# Varying a nanobody against a STAS domain-containing protein

The target is a STAS domain-containing protein from Xanthomonadaceae.

Target sequence: MTATCTRQDDTLTFSGTLDRAAVAGLWTQLQKSVAGVRRFDLSAVDGVDSAGLALLAEIAALAGGPVSVQGHPAGLDELRTAYRLQDDLSFAA

Starting nanobody: QLQLVESGGGLVQAGGSMRLSCAASRNIIDYLVGWHRQAPGKQRELVAKIFASNTYYADSVKGRFTISRDNTKNTVYLQMNSLKVEDTAVYYCAAFAHYEDLEYWGQGTQVTVSS

Structure prediction before any mutation:
Amino acid sequence: MTATCTRQDDTLTFSGTLDRAAVAGLWTQLQKSVAGVRRFDLSAVDGVDSAGLALLAEIAALAGGPVSVQGHPAGLDELRTAYRLQDDLSFAA
Amino acid sequence: QLQLVESGGGLVQAGGSMRLSCAASRNIIDYLVGWHRQAPGKQRELVAKIFASNTYYADSVKGRFTISRDNTKNTVYLQMNSLKVEDTAVYYCAAFAHYEDLEYWGQGTQVTVSS
Repeated sequence: MTATCTRQDDTLTFSGTLDRAAVAGLWTQLQKSVAGVRRFDLSAVDGVDSAGLALLAEIAALAGGPVSVQGHPAGLDELRTAYRLQDDLSFAA
Repeated sequence: QLQLVESGGGLVQAGGSMRLSCAASRNIIDYLVGWHRQAPGKQRELVAKIFASNTYYADSVKGRFTISRDNTKNTVYLQMNSLKVEDTAVYYCAAFAHYEDLEYWGQGTQVTVSS
């Protein structure tokens, strides 16, 4: 099913599968409303591919500060390690 | 298969500027893309890399080089300012996506900085 995202306070809560099919719609929804986001709640996300990771990393960069990530959807930890990203989805120093 | 074609290299005087382009044969939104360089007698070194809006620069080029991309053109750029003779090298574009477990490399473009 198509991924969804809702915001409450400084938290973006995602659900579904964050994959290439979902990226364009979520980006359109979110690109103007991510300032001040401090947390991604991925506990209802069942999987992330590299396109989904790129979306999350882009939103984290636009948020203007460190973002914490809650949840371990399938694919996320392996991809973060492969791209050498820190827990906040920025490059390691 | 992903093909990467670098362009924009050539001869430039020290202090000058040059922009390299790396054109990809398909969408690379989810690729880690980097510029590497290899000077004669030296090992290839990472110069800059980009993933989403995250960028990284080697200390030797920080403040002088800027990596960027245009996803509508599947192209990654390296803007090189304040060039030094030490920047003389063959510059390579490389792209990595984890699901392919492969790095793709361009053929390289020569940058020569004369004093």

The site is formed by target helices carrying R20, S50 to E58, and L79 to Y83, together with loop residues from L85 to F91. From the binder's CDR1, D30 makes a salt bridge with target R20, and L32 rests against target Y83 and F91. In CDR2, F51 lies among mostly nonpolar side chains, while S53 hydrogen-bonds to target E58. CDR3 brings F96 and H98 to target A82 and Y83.

All structures and changes in binding here are computational predictions, not measured results. Each round mutates the best design so far and is judged against it.

## Round 1: N54L + F96W

N54L + F96W is strongly favored by the calculation. Binder N54 hydrogen-bonds to the backbone of target L89 and touches F91. Leucine gives up that bond but reaches target A57, A61 and L85 as well as F91, a nonpolar patch that plausibly suits it. Binder W96 meets target A82 and Y83 as the phenylalanine does, only with a larger ring, while binder H98 loses contact with A82. Either mutation could supply the gain, and both are carried forward.

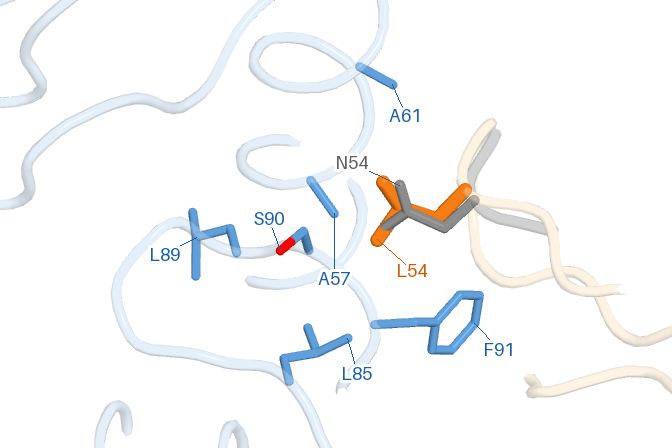
N54L, with the old side chain in gray, the new one in orange, and target A57, A61, L85, L89 and F91 in blue. The close-ups each come from a single predicted structure, whose polar contacts are dashed; the text goes by what most predictions agree on, which may be fewer bonds.

## Round 2: Y31F + A52V

With Y31F + A52V, the modelled interface deteriorates sharply. Binder position 31 has no steady contact with the target as either residue. At binder position 52, valine meets the same target A54, A57 and E58 as alanine, but nearby binder L54 loses target A57 and L85. The added bulk may displace CDR2, though this pair alone cannot assign the blame.

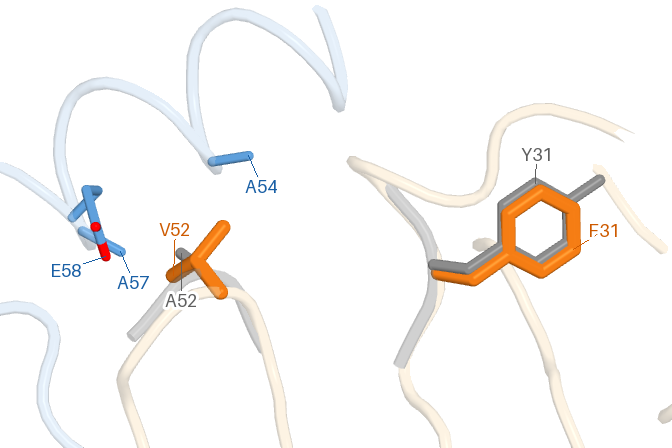
A52V and Y31F, shown with target A54, A57 and E58.

## Round 3: L54F + H98F

L54F + H98F gives a much poorer predicted binder. The complex cannot be modelled reliably, so the new contacts are unknown. A rigid ring may be too large for the space binder L54 occupies, or phenylalanine may be a poor substitute for the polar binder H98 beside target L79 and Y83.

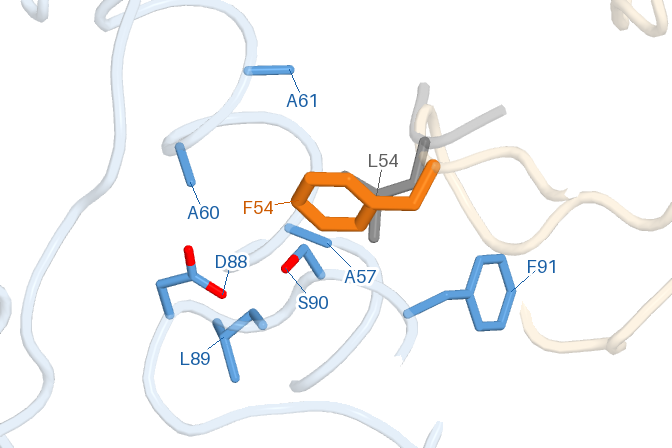
L54F, shown with target A57, A61, L89, S90 and F91.

## Round 4: F51Y

F51Y is far inferior by the score. Binder F51 nestles among target L53, A54, A57, Y83, L85 and F91. Tyrosine keeps all of these and adds hydrogen bonds to the backbone of target S50 and A54, so the contacts alone do not explain the loss. One possibility is that stripping water from the hydroxyl and fitting it into a snug pocket costs more than the bonds return.

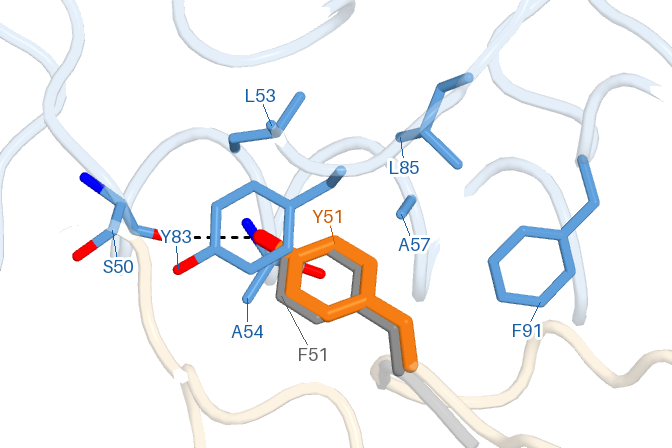
F51Y among target S50, L53, A54, A57, Y83, L85 and F91.

## Round 5: A52V

A52V alone is heavily disfavored by the calculation. Valine again keeps alanine's contacts with target A54, A57 and E58, and binder L54 again loses target L85. This mutation is therefore enough to cause a loss like that of round 2. The likely reading is that binder position 52 lies too close to the helix to accept a branched side chain.

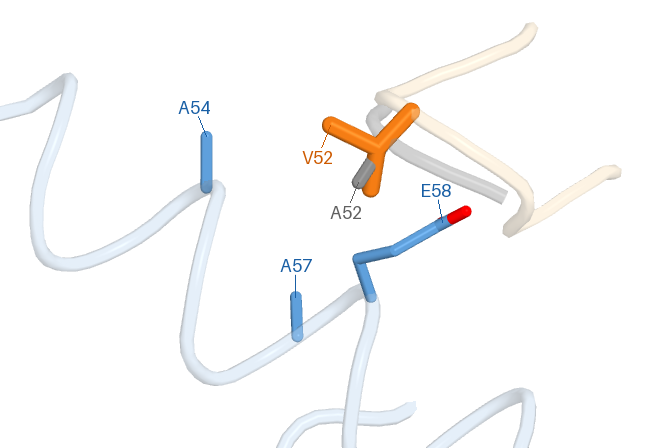
A52V beside target A54, A57 and E58.

## Round 6: T55V

T55V leaves the score essentially unchanged. Threonine and valine have similar shapes, and at binder position 55 each only grazes target F91. Exchanging a hydroxyl for a methyl seems to matter little where so little is buried. The best design so far keeps T55.

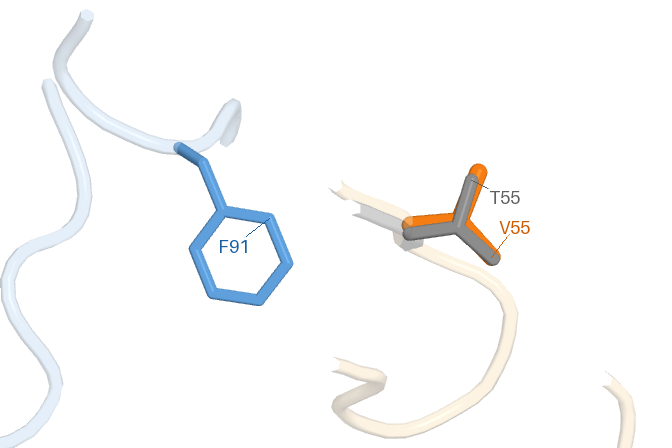
T55V, shown with target F91.

## Round 7: F51R + Y99F

F51R + Y99F makes a far poorer predicted binder, and no dependable structure emerges. Before mutation, binder Y99 only brushes target R20 and S50, whereas binder F51 fills the nonpolar pocket. Putting a charge in that pocket is the more probable cause, although the two mutations are not separated here.

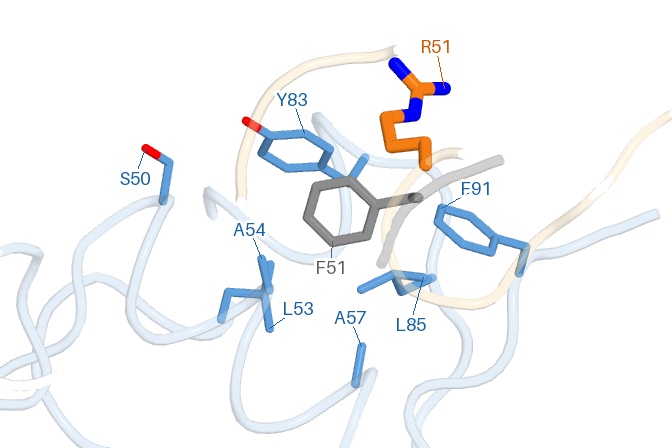
F51R, shown with target L53, A54, A57, Y83, L85 and F91.

## Round 8: F51L

Under F51L the modelled interface deteriorates greatly. Leucine retains target Y83 and F91 but loses L53, A54, A57 and L85. Elsewhere, binder L54 loses target L85 and binder H98 regains target A82. Being hydrophobic is apparently not enough at position 51, where the pocket seems to need the reach and flat face of a ring.

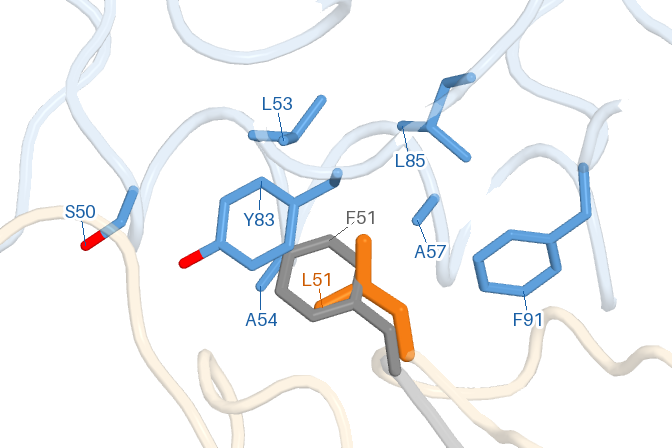
F51L with target L53, A54, A57, Y83, L85 and F91.

## Round 9: T55E + Y99D

The calculation disfavors T55E + Y99D. Binder E55 stays at the fringe of target F91, binder D99 gains a hydrogen bond to target S50, and binder H98 picks up target A82. These contacts do not account for the decline. Both mutations add negative charge without forming a salt bridge, which may carry a cost at either position.

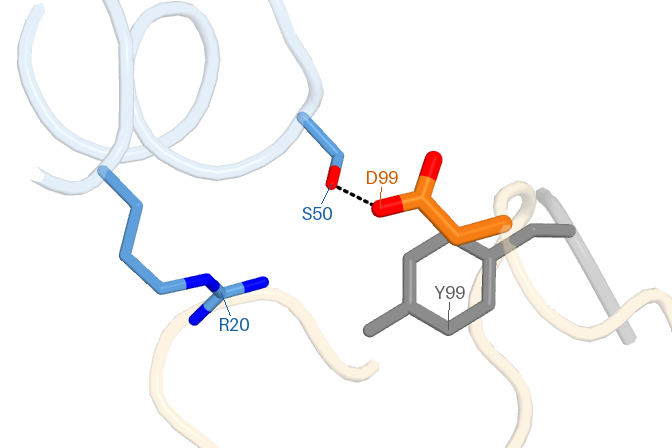
Y99D, shown with target R20 and S50.

## Round 10: I29N + L32D

By the score, I29N + L32D is greatly inferior. Binder I29 has only glancing contact with target V23 and A54, and asparagine keeps just the latter. Binder L32 leans on target Y83 and F91, but aspartate reaches only Y83. Binder K49 also ends up near the like-charged target R84, while binder H98 gains target A82. A carboxylate against aromatic rings is a plausible culprit, though I29N may contribute.

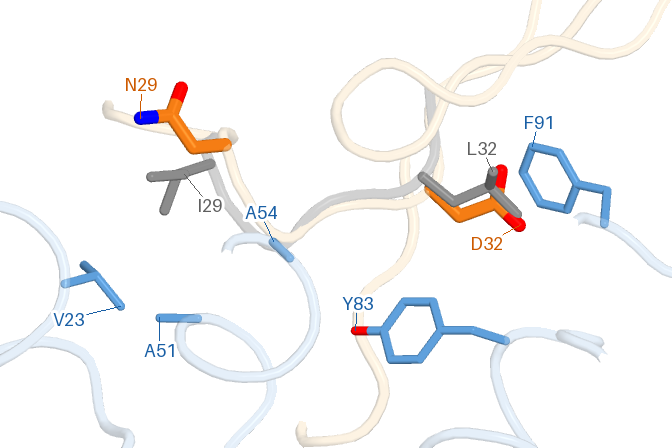
L32D and I29N, shown with target V23, A54, Y83 and F91.

## Round 11: F51M + Y99D

F51M + Y99D is strongly disfavored by the calculation. Methionine holds only target L53 and Y83 in the pocket. Binder A52 loses target A57 and binder L54 loses target L85, although binder H98 gains target A82. Binder D99 hydrogen-bonds to the side chain and backbone of target S50, but sits close to target D49. An underfilled pocket and charge repulsion could both be at work.

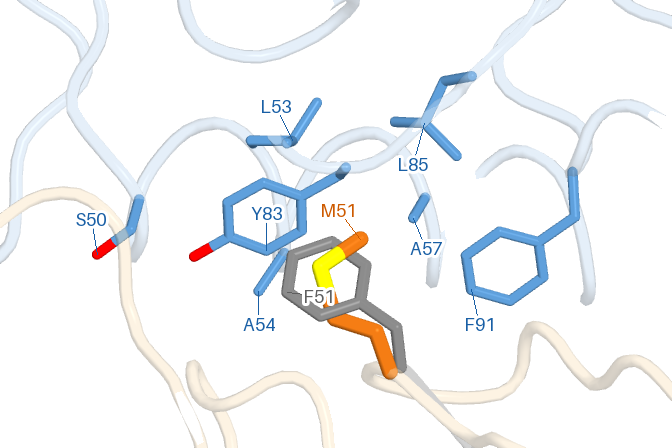
F51M with target L53, A54, A57, Y83, L85 and F91.

## Round 12: D30Y

D30Y yields a much poorer predicted binder. Binder D30 pairs with target R20 and hydrogen-bonds to target S50, while its backbone bonds to target Y83. The mutant cannot be placed on the target with any certainty. Tyrosine lacks the charge for a salt bridge, and its bulk may also be hard to accommodate.

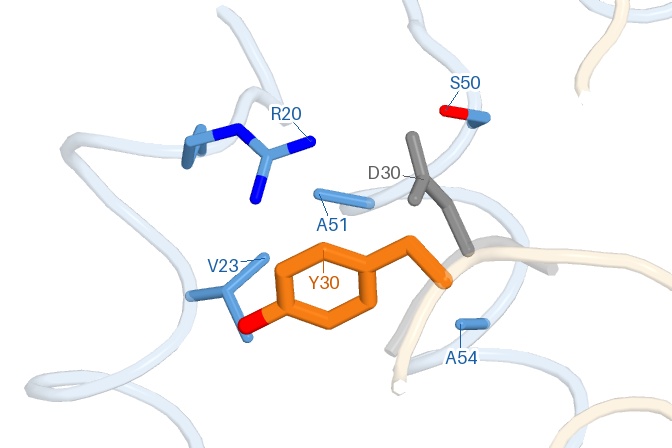
D30Y, shown with target R20, V23, S50, A51 and A54.

## Round 13: W96R

The calculation heavily disfavors W96R. Binder W96 lays a broad ring against target A82 and Y83, and the arginine variant gives no trustworthy model to compare. A flexible, charged side chain presumably covers this methyl group and aromatic ring less well than tryptophan or the original phenylalanine.

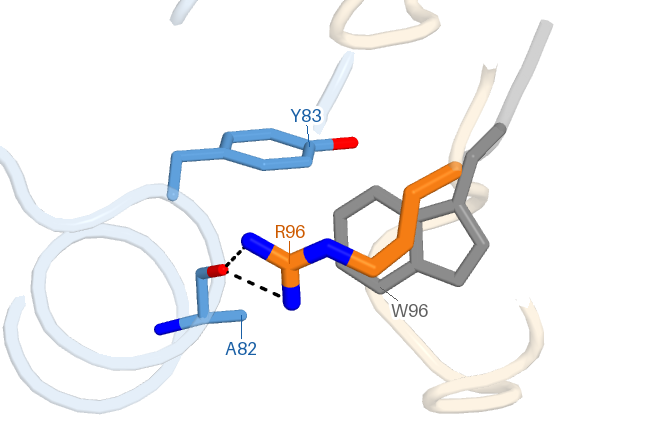
W96R, shown with target A82 and Y83.

## Round 14: L54V

With L54V, the modelled interface improves. Valine keeps target A57 and F91, gives up A61 and L85, and gains S90. A compact, branched side chain may sit more comfortably against the target loop, suggesting that fit matters more than reach. The result also cautions against blaming earlier losses solely on the broken contact between binder position 54 and target L85. V54 joins W96 in the best design so far.

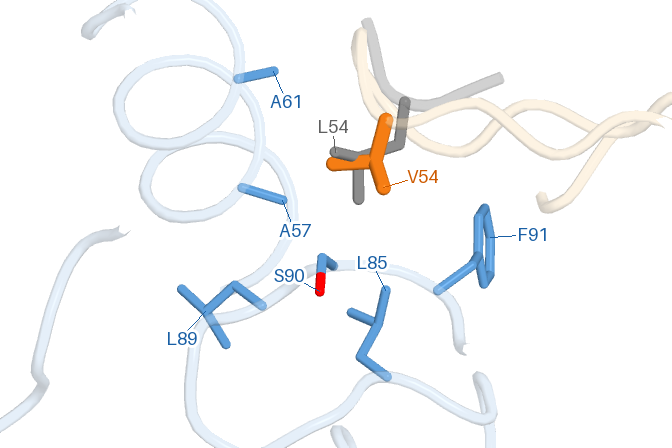
L54V with target A57, A61, L85, S90 and F91.

## Round 15: L32F + Y99F

L32F + Y99F is far inferior by the score. Although larger than leucine, binder F32 touches only target Y83 and loses F91. Binder F99 keeps a faint contact with target S50 but none with R20, and binder H98 regains target A82. As in round 10, replacing L32 costs the contact with F91, which hints that leucine's shape matters. Neither round changes it alone, however.

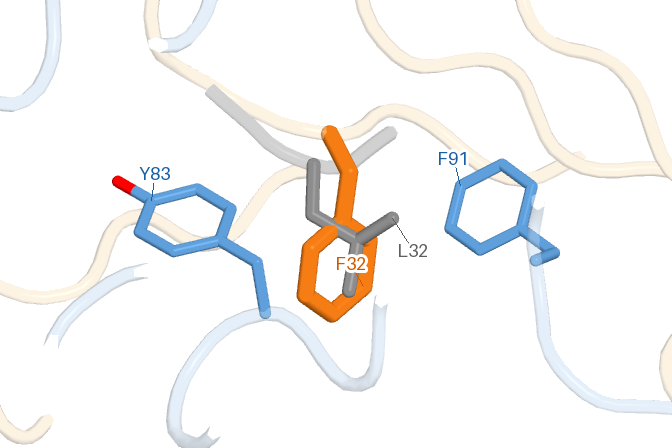
L32F, shown with target Y83 and F91.

## Round 16: D30S

D30S makes the modelled interface deteriorate severely. Serine still touches target S50 and keeps the backbone hydrogen bond to target Y83, and binder H98 gains target A82. The salt bridge to target R20 and the hydrogen bond to S50 both disappear. Since a small residue fares badly here just as tyrosine does, the missing carboxylate is the likeliest common cause.

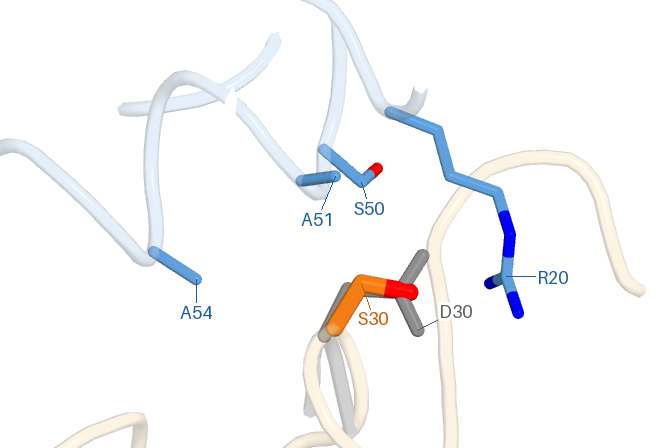
D30S with target R20, S50, A51 and A54.

## Round 17: D30T

D30T is a poorer predicted binder, though by less than D30S. Threonine likewise keeps the backbone bond to target Y83 while losing the salt bridge and the hydrogen bond to target S50. It adds a contact with target A51, so its extra methyl group may recover part of the loss.

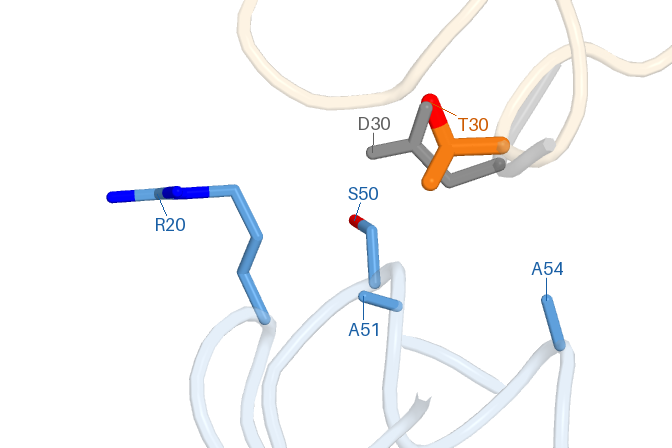
D30T with target R20, S50, A51 and A54.

## Round 18: T55W

T55W is disfavored by the calculation. Despite its size, tryptophan at binder position 55 merely skims target F91, as threonine does. The larger side chain finds no new partner, and the contacts leave the decline unexplained.

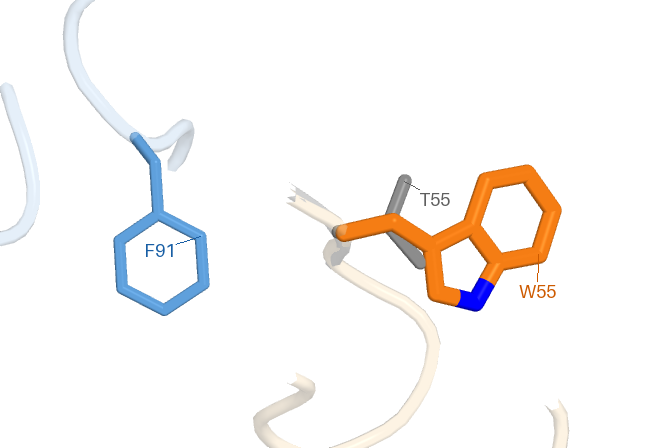
T55W, shown with target F91.

## Round 19: F51R

F51R alone is greatly inferior by the score. As in round 7, the binding arrangement is uncertain, and this time Y99F plays no part. The pocket lined by target L53, A54, A57, Y83, L85 and F91 offers no acidic partner, so burying an arginine there is probably costly.

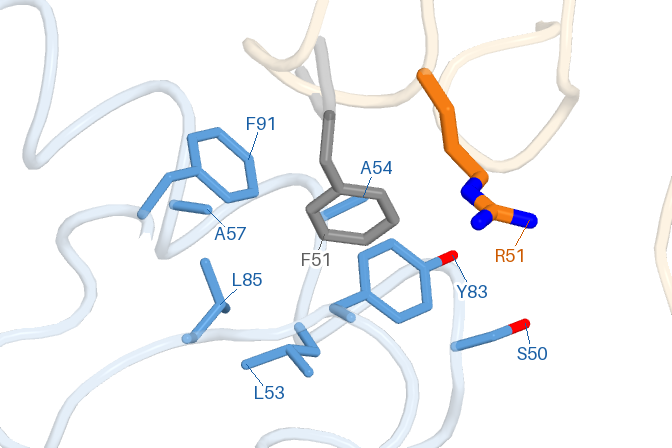
F51R with target S50, L53, A54, A57, Y83, L85 and F91.

## The resulting design: N54V + F96W

The best design overall comes from round 14 and differs from the start by N54V + F96W. It is a far better predicted binder than the starting nanobody, and its interface is modelled with confidence.

Final sequence: QLQLVESGGGLVQAGGSMRLSCAASRNIIDYLVGWHRQAPGKQRELVAKIFASVTYYADSVKGRFTISRDNTKNTVYLQMNSLKVEDTAVYYCAAWAHYEDLEYWGQGTQVTVSS

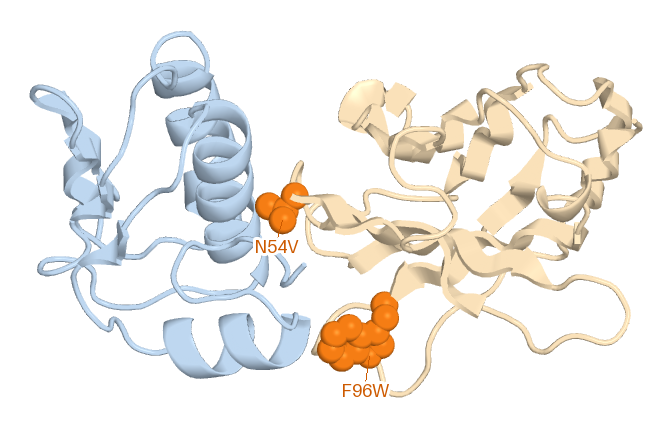
The whole final complex, with the target in pale blue, the binder in pale orange, and the side chains changed by N54V + F96W as orange spheres.

## What this target wants from a binder

The predictions favor a closely fitted nonpolar core built around phenylalanine at binder position 51, set among target L53, A54, A57, Y83, L85 and F91. Leucine, tyrosine and arginine all fall far short there. Beside it, alanine is preferred to valine at binder position 52. At binder position 54, a compact hydrophobic residue does best against target A57, S90 and F91, with valine ahead of leucine.

Around that core, the predictions favor aspartate at binder position 30 to engage target R20 and S50, and an aromatic ring at binder position 96 over target A82 and Y83. Tryptophan is never compared with phenylalanine there in isolation. Binder L32 and H98 appear worth keeping, though that evidence comes only from paired mutations. Binder S53 retains its hydrogen bonds to target E58, and binder K49 and Y56 lie against target F91, but these positions are untested.

The calculations argue against charge or a hydroxyl in the central pocket, extra bulk beside the helix, and removal of the salt bridge. At the rim, none of the variants involving binder positions 55 or 99 brings a gain. A new hydrogen bond is no guarantee of better predicted binding on this surface, where side-chain shape and well-placed charge appear to count for more.